# Tuning a nanobody against a TIGR00288 family NYN domain protein

Target, a TIGR00288 family NYN domain-containing protein: MSFFKLRKTSKNIALFVDGPNMLRKEFDTDLDNIRKKLEEYGRVAQSIVFLNQYAPDKLIEAVTNQGFQPVIGMGGTKDDQTDVDVYMSVEAIEAVHNKNIGMIALATRDADFLPVVQTAKKHGKKVIIVGQNPGFSKGLQRAADIVIDITKPQINRYNRNSNYNKNRNTTRNNAVVFPKKNNTMNNKSKTDASKK

Starting nanobody: EVQLVESGGGLVQAGGSLRLSCAASGSISIIYLSRWYRQAPGKQRELVASINYKGGTGYVDSVKGRFTISRDNAENTLYLQMNSLKPEDTAVYYCWDFIYGDDFYSYWGQGTQVTVSS

Backbone model:
Amino acid sequence: MSFFKLRKTSKNIALFVDGPNMLRKEFDTDLDNIRKKLEEYGRVAQSIVFLNQYAPDKLIEAVTNQGFQPVIGMGGTKDDQTDVDVYMSVEAIEAVHNKNIGMIALATRDADFLPVVQTAKKHGKKVIIVGQNPGFSKGLQRAADIVIDITKPQINRYNRNSNYNKNRNTTRNNAVVFPKKNNTMNNKSKTDASKK
Amino acid sequence: EVQLVESGGGLVQAGGSLRLSCAASGSISIIYLSRWYRQAPGKQRELVASINYKGGTGYVDSVKGRFTISRDNAENTLYLQMNSLKPEDTAVYYCWDFIYGDDFYSYWGQGTQVTVSS
Repeated sequence: MSFFKLRKTSKNIALFVDGPNMLRKEFDTDLDNIRKKLEEYGRVAQSIVFLNQYAPDKLIEAVTNQGFQPVIGMGGTKDDQTDVDVYMSVEAIEAVHNKNIGMIALATRDADFLPVVQTAKKHGKKVIIVGQNPGFSKGLQRAADIVIDITKPQINRYNRNSNYNKNRNTTRNNAVVFPKKNNTMNNKSKTDASKK
Repeated sequence: EVQLVESGGGLVQAGGSLRLSCAASGSISIIYLSRWYRQAPGKQRELVASINYKGGTGYVDSVKGRFTISRDNAENTLYLQMNSLKPEDTAVYYCWDFIYGDDFYSYWGQGTQVTVSS
């Protein structure tokens, strides 16, 4: 019993979500989808979303209703996200030192978490980075053991907004000139992800 | 290894001021977050104030306007200036630092007593 429980806990995932970075209106991020994708790698034993002190009550409520623990940063201004980054780093490092956690999942695009990734790997933890374009740091992706890209399909976004006009124009359809988009949008976004 | 040493506690009359210091020594590259906590007799330890590495500060409501947290990065020393002290501020005050040296760790000081007499 005890030995079997210890092996099961090595698959435990601690999930930390950078709220200001990932939960922007233009992304329409689905927190439940993030947790579901992570469950393919292990059990999500804790799920925390970090928010700044200016987060609307409706956002805090939505995070809680999806089974995530909200953690509110203290201090700073609404233009300064440093407390979110630091509080998330503190909690992630505490999980790195937790023997019951085998994997650290960071949901962020921000390369400022590279020292956390490097520390986690030094202590024998697998690191999963969950991110999305635009702005998904290439350096962060290269440092991770597993990368989960949750960027919503480009075609669905464009079709929702301008489907009628583009489908009428055969040459603008780009099927003739470009055989297929082939998720090259993700590739172009990856080249933009290296800035801080 | 990092060691945190608090100083500056003591006995003070209500309305008075004290300045607490917490000196950090050892292998320190960046102090990412610093906090002061306090624990009154029979109560749980509570957060008082925080300061991040870019200088952003936060305070609990009971000390806003009276307490100021600051850090001297050249000397790796955390301060808490406590003005307009009240008997309710009586507690052991602890510093806490989240530090990158060779690795990330958090550290606690041993505490310094603050007693505010009526």

The site combines a target loop (M74 to D83) with helical stretches spanning D85 to H97 and P115 to H123, and mixes charged and hydrophobic side chains. Nothing was assayed: all structures and binding effects are model predictions.

Every swap was made in the nanobody, and each mutant was compared with the parent sequence, meaning the best design up to that point. Numbering is sequential along each chain, with no antibody scheme.

## F104Y

F104, in CDR3, had no assignable contacts, since the starting nanobody lacked a reliable pose. With tyrosine there, predicted binding was weaker. The pose remained uncertain, leaving the result unexplained.

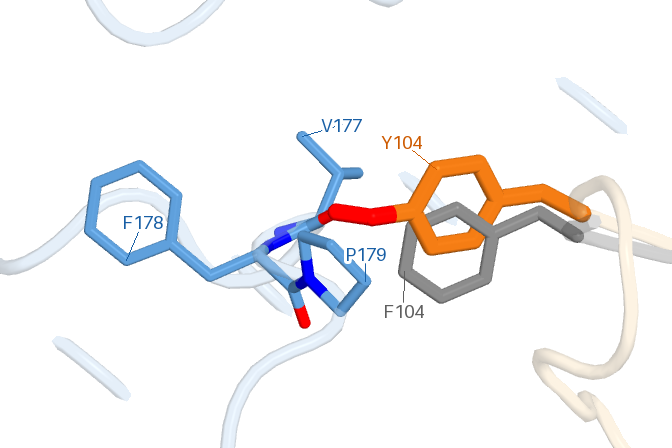
F104Y near target V177, F178 and P179, with the old side chain gray, the new one orange and target residues blue. Dashes in these pictures mark polar contacts in a single prediction; the text goes by what most predictions agree on, which may be fewer bonds.

## N52Q

The partners of N52, in CDR2, were likewise unknown. Lengthening it to glutamine was predicted to diminish binding, again without a dependable pose.

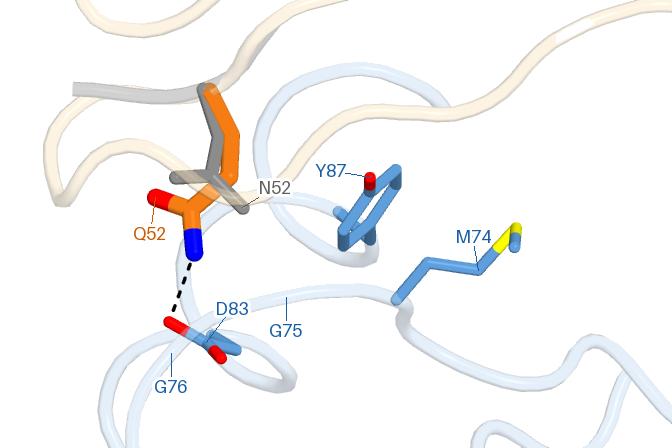
N52Q with target M74, D83 and Y87.

## N52S

This swap shortened the same asparagine to serine. Computed binding went up, and the mutant became the parent sequence. A credible pose emerged, with S52 hydrogen-bonding to target D83 and resting against D83 and V86. A small hydroxyl probably fit where the longer amides could not.

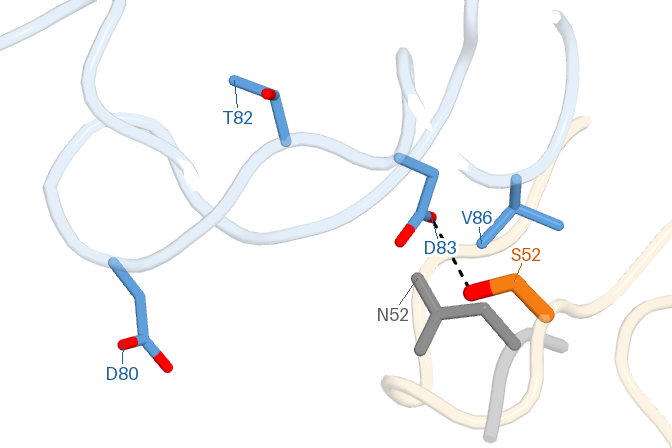
N52S with target T82, D83 and V86.

## G56E

G56, in CDR2, only grazed target G76 and D83. Glutamate underperformed badly in silico, and the pose became unreliable. A carboxylate so near D83 may have been repelled.

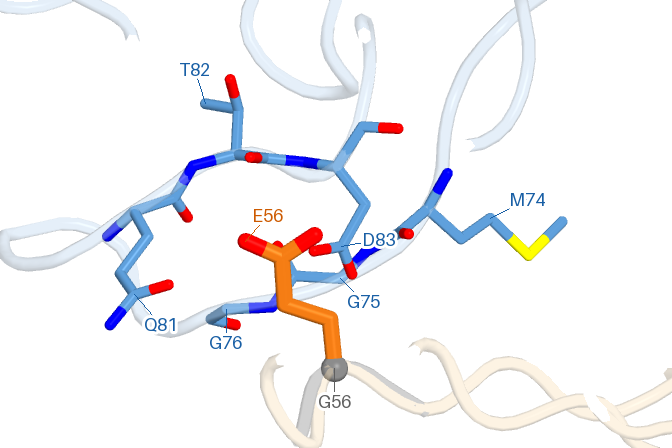
G56E with target G75, G76 and D83.

## Y100R

Y100, in CDR3, lay against target P115. Arginine was predicted to boost binding and was kept. It still touched P115, but the pose shifted, bringing nanobody Y32 onto target S89 and nanobody Y105 onto target H97. The benefit may have come from this resettling.

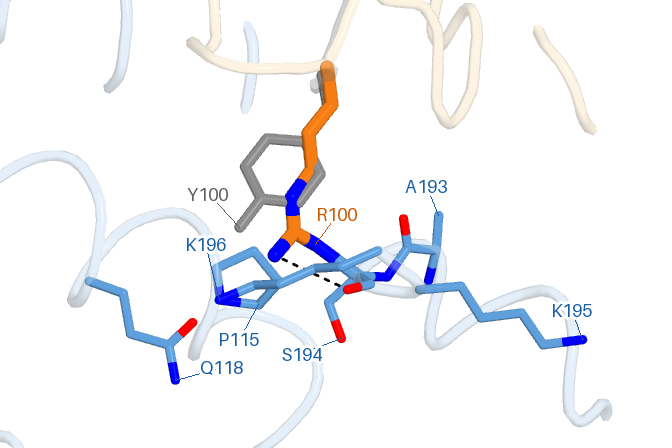
Y100R with target P115 and Q118.

## G55S + F98R

G55, in CDR2, had no consistent partner, while F98, in CDR3, sat on target S89, V90 and I93. Computed binding fell steeply, and no trustworthy pose remained. Placing a charge on that largely hydrophobic patch was a plausible cause, though G55S may have contributed.

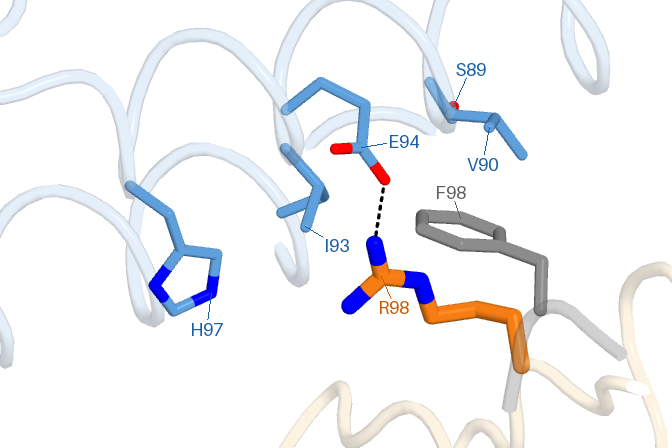
F98R with target S89, V90 and I93.

## K54N + S106N

K54, in CDR2, formed a salt bridge with target D85 and a hydrogen bond to the T82 backbone. S106, in CDR3, hydrogen-bonded to target E94. Predicted binding was much weaker with the two asparagines, and the pose was unresolved. Asparagine cannot form a salt bridge, but either swap could have been responsible.

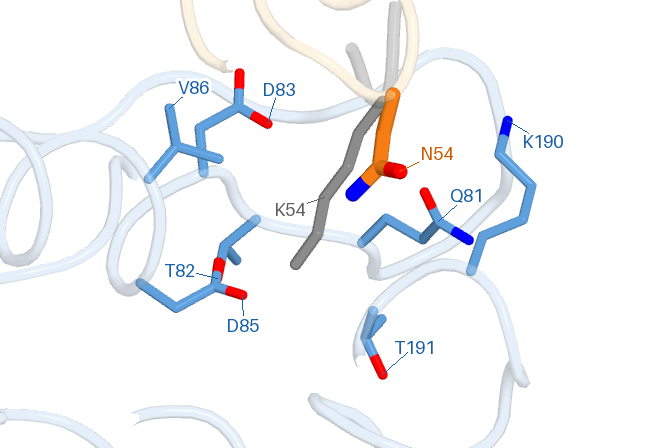
K54N with target T82, D83 and D85.

## F98L + F104D

F98 covered target S89, V90 and I93. F104 leaned on target I93 and T119, with a backbone hydrogen bond to H97. The pair was predicted to diminish binding sharply, leaving no clear pose. Shrinking one hydrophobic side chain and charging the other probably left the patch around I93 poorly covered.

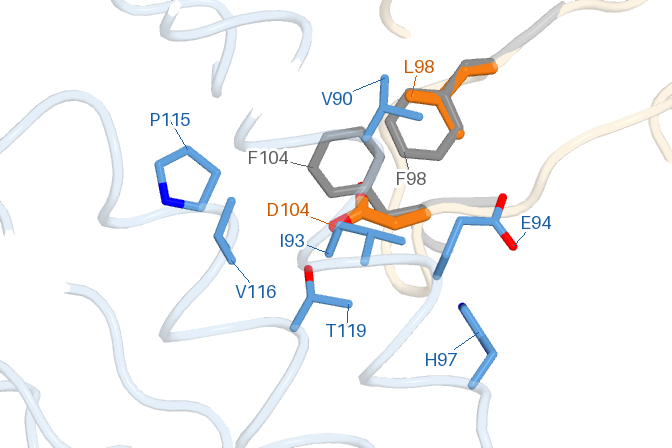
F104D and F98L with target V90, I93 and T119.

## S52N

S52, hydrogen-bonded to target D83 and touching V86, was returned to asparagine. Computed binding went far down, and the pose dissolved into uncertainty. This reinforced the inference that the position suited a small side chain.

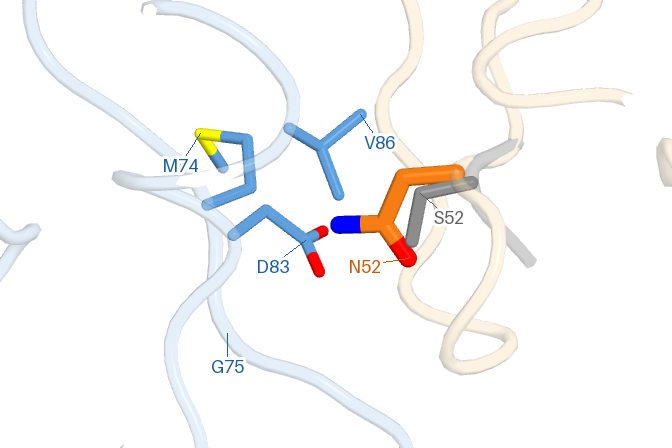
S52N with target D83 and V86.

## Y53W + D103N

Y53, in CDR2, rested on target V86, and D103, in CDR3, hydrogen-bonded to target H123. The mutant underperformed by a wide margin in silico and could not be placed reliably. Tryptophan may have been too bulky, or the neutral amide a poorer partner for H123.

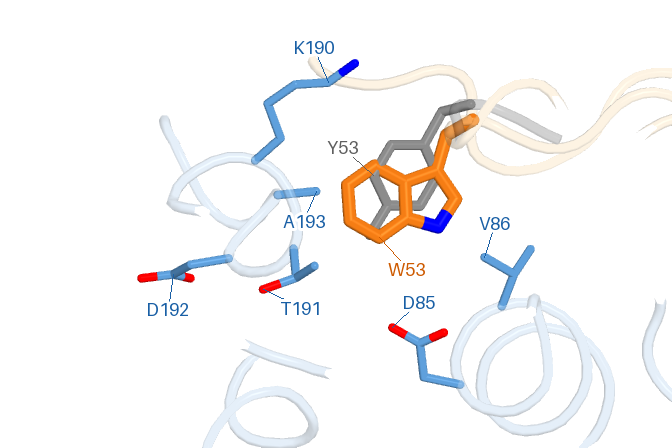
Y53W with target D85 and V86.

## G56D

G56, still just brushing target G76 and D83, became aspartate. Predicted binding was far weaker, with no settled pose. Both acids had now fared alike, suggesting charge mattered more than length.

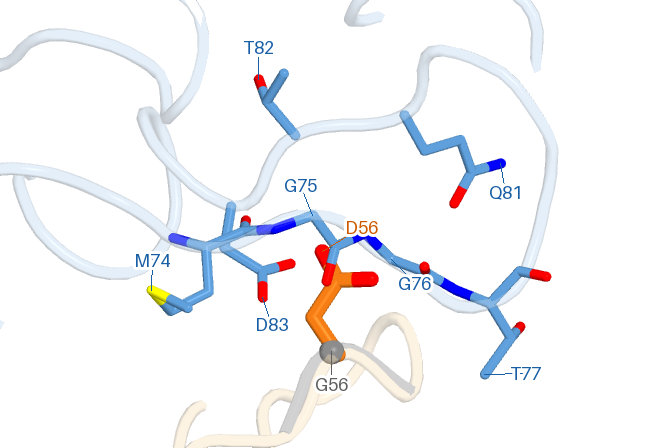
G56D with target G76, Q81 and D83.

## G58D + Y105S

G58, in CDR2, had no lasting contact, and Y105, in CDR3, lay against target H97. Together the swaps outperformed the parent sequence in silico and were carried forward. D58 reached target M74, while S105 only skimmed I93 and H97. Nanobody Y32 lost touch with target S89, as did nanobody S52 with V86. These contacts did not readily explain the gain.

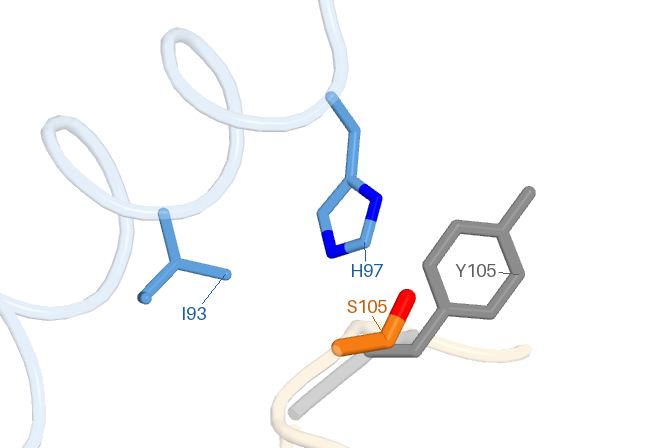
Y105S with target I93 and H97.

## G56N + D58W + F104M + S105R

In CDR2, G56 grazed target G76 and D83, and D58 touched M74. In CDR3, F104 contacted target I93, P115 and T119 and bonded through its backbone to H97, while S105 skimmed I93 and H97. Computed binding went up, and all four swaps were kept.

N56 nestled against target G75, G76 and D83, hydrogen-bonding to D83 and the Q81 backbone. W58 lay on M74, M104 added V116 to the old phenylalanine's contacts, and R105 settled against H97. Nanobody L33 lost target V90. An amide that donates hydrogen bonds to the acidic loop and a flexible methionine between the helices both made chemical sense, but no single swap could be credited.

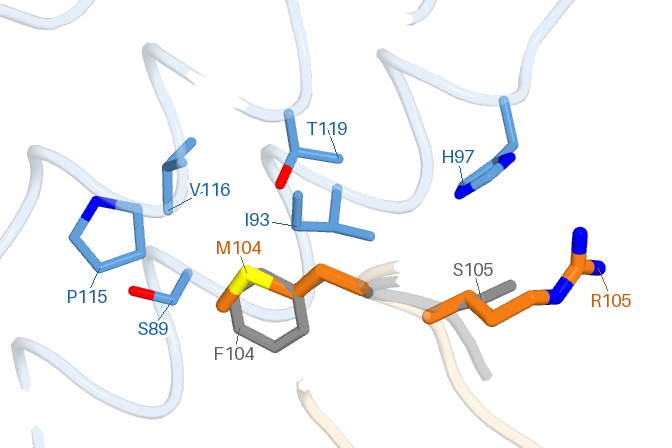
F104M and S105R with target I93, H97, V116 and T119.

## N56E

N56 held the target loop through G75, G76, Q81 and D83. Glutamate was predicted to diminish binding. It still touched G76 and D83, but the hydrogen bonds vanished and its charge sat close to that of D83. Nanobody K54 also lost its links to target T82 and D85. Repulsion was the likely cause, consistent with the earlier acids here.

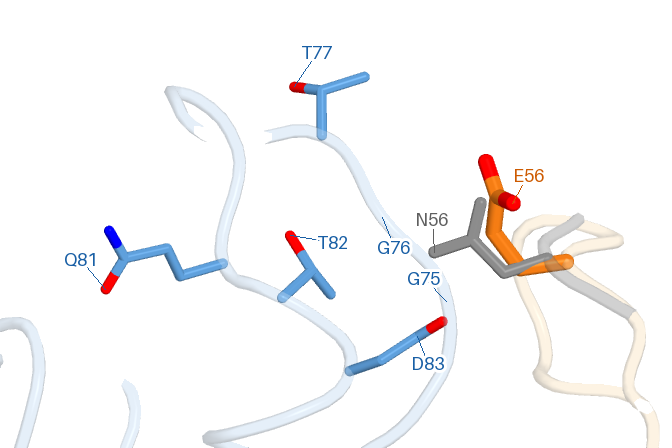
N56E with target G76, Q81 and D83.

## R105H

R105 rested against target H97. With histidine, predicted binding was essentially unchanged, so the parent sequence kept arginine. H105 preserved the contact and added a hydrogen bond to H97, which apparently brought no net benefit.

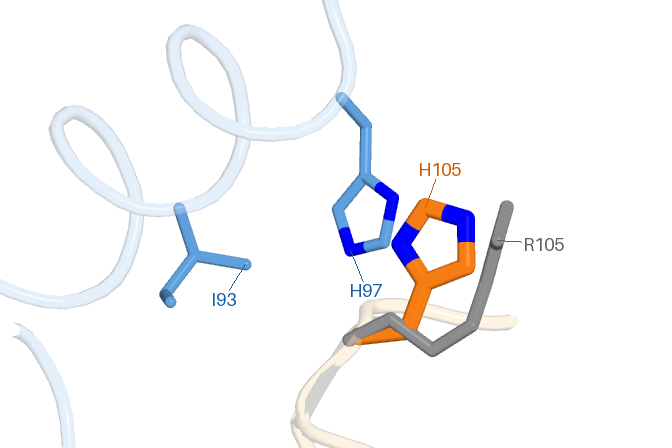
R105H with target I93 and H97.

## What this target wants

The best design carried N52S + G56N + G58W + Y100R + F104M + Y105R. Its modelled interface was confident, and its predicted binding was far stronger than that of the start.

Final nanobody: EVQLVESGGGLVQAGGSLRLSCAASGSISIIYLSRWYRQAPGKQRELVASISYKGNTWYVDSVKGRFTISRDNAENTLYLQMNSLKPEDTAVYYCWDFIRGDDMRSYWGQGTQVTVSS

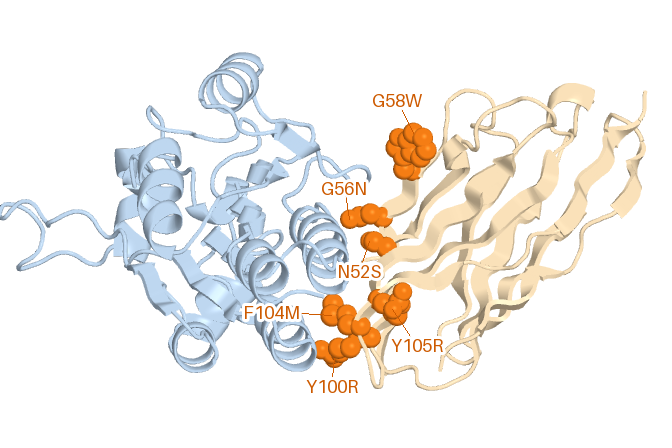
The final complex, with the target pale blue, the nanobody pale orange and side chains that differ from the start as orange spheres.

In CDR2, the predictions favored a small hydroxyl at 52 and a neutral amide at 56, both hydrogen-bonding to target D83, alongside a positive K54 facing target D85. The aromatic Y53 and W58 covered target V86 and M74.

On the helices, the favored design placed hydrophobic L33, W96, F98 and M104 over the target surface formed by V86, Y87, V90, I93 and V116. Arginine was preferred to tyrosine at 100, beside target P115. Nanobody D102 and D103 hydrogen-bonded to target K122 and H123, and position 105 accepted arginine or histidine against target H97.

The predictions argued most clearly against acids at 56 and amides at 52. Charge at 98 or 104, loss of K54 and extra bulk at 53 also looked risky, though each was tested only alongside another swap.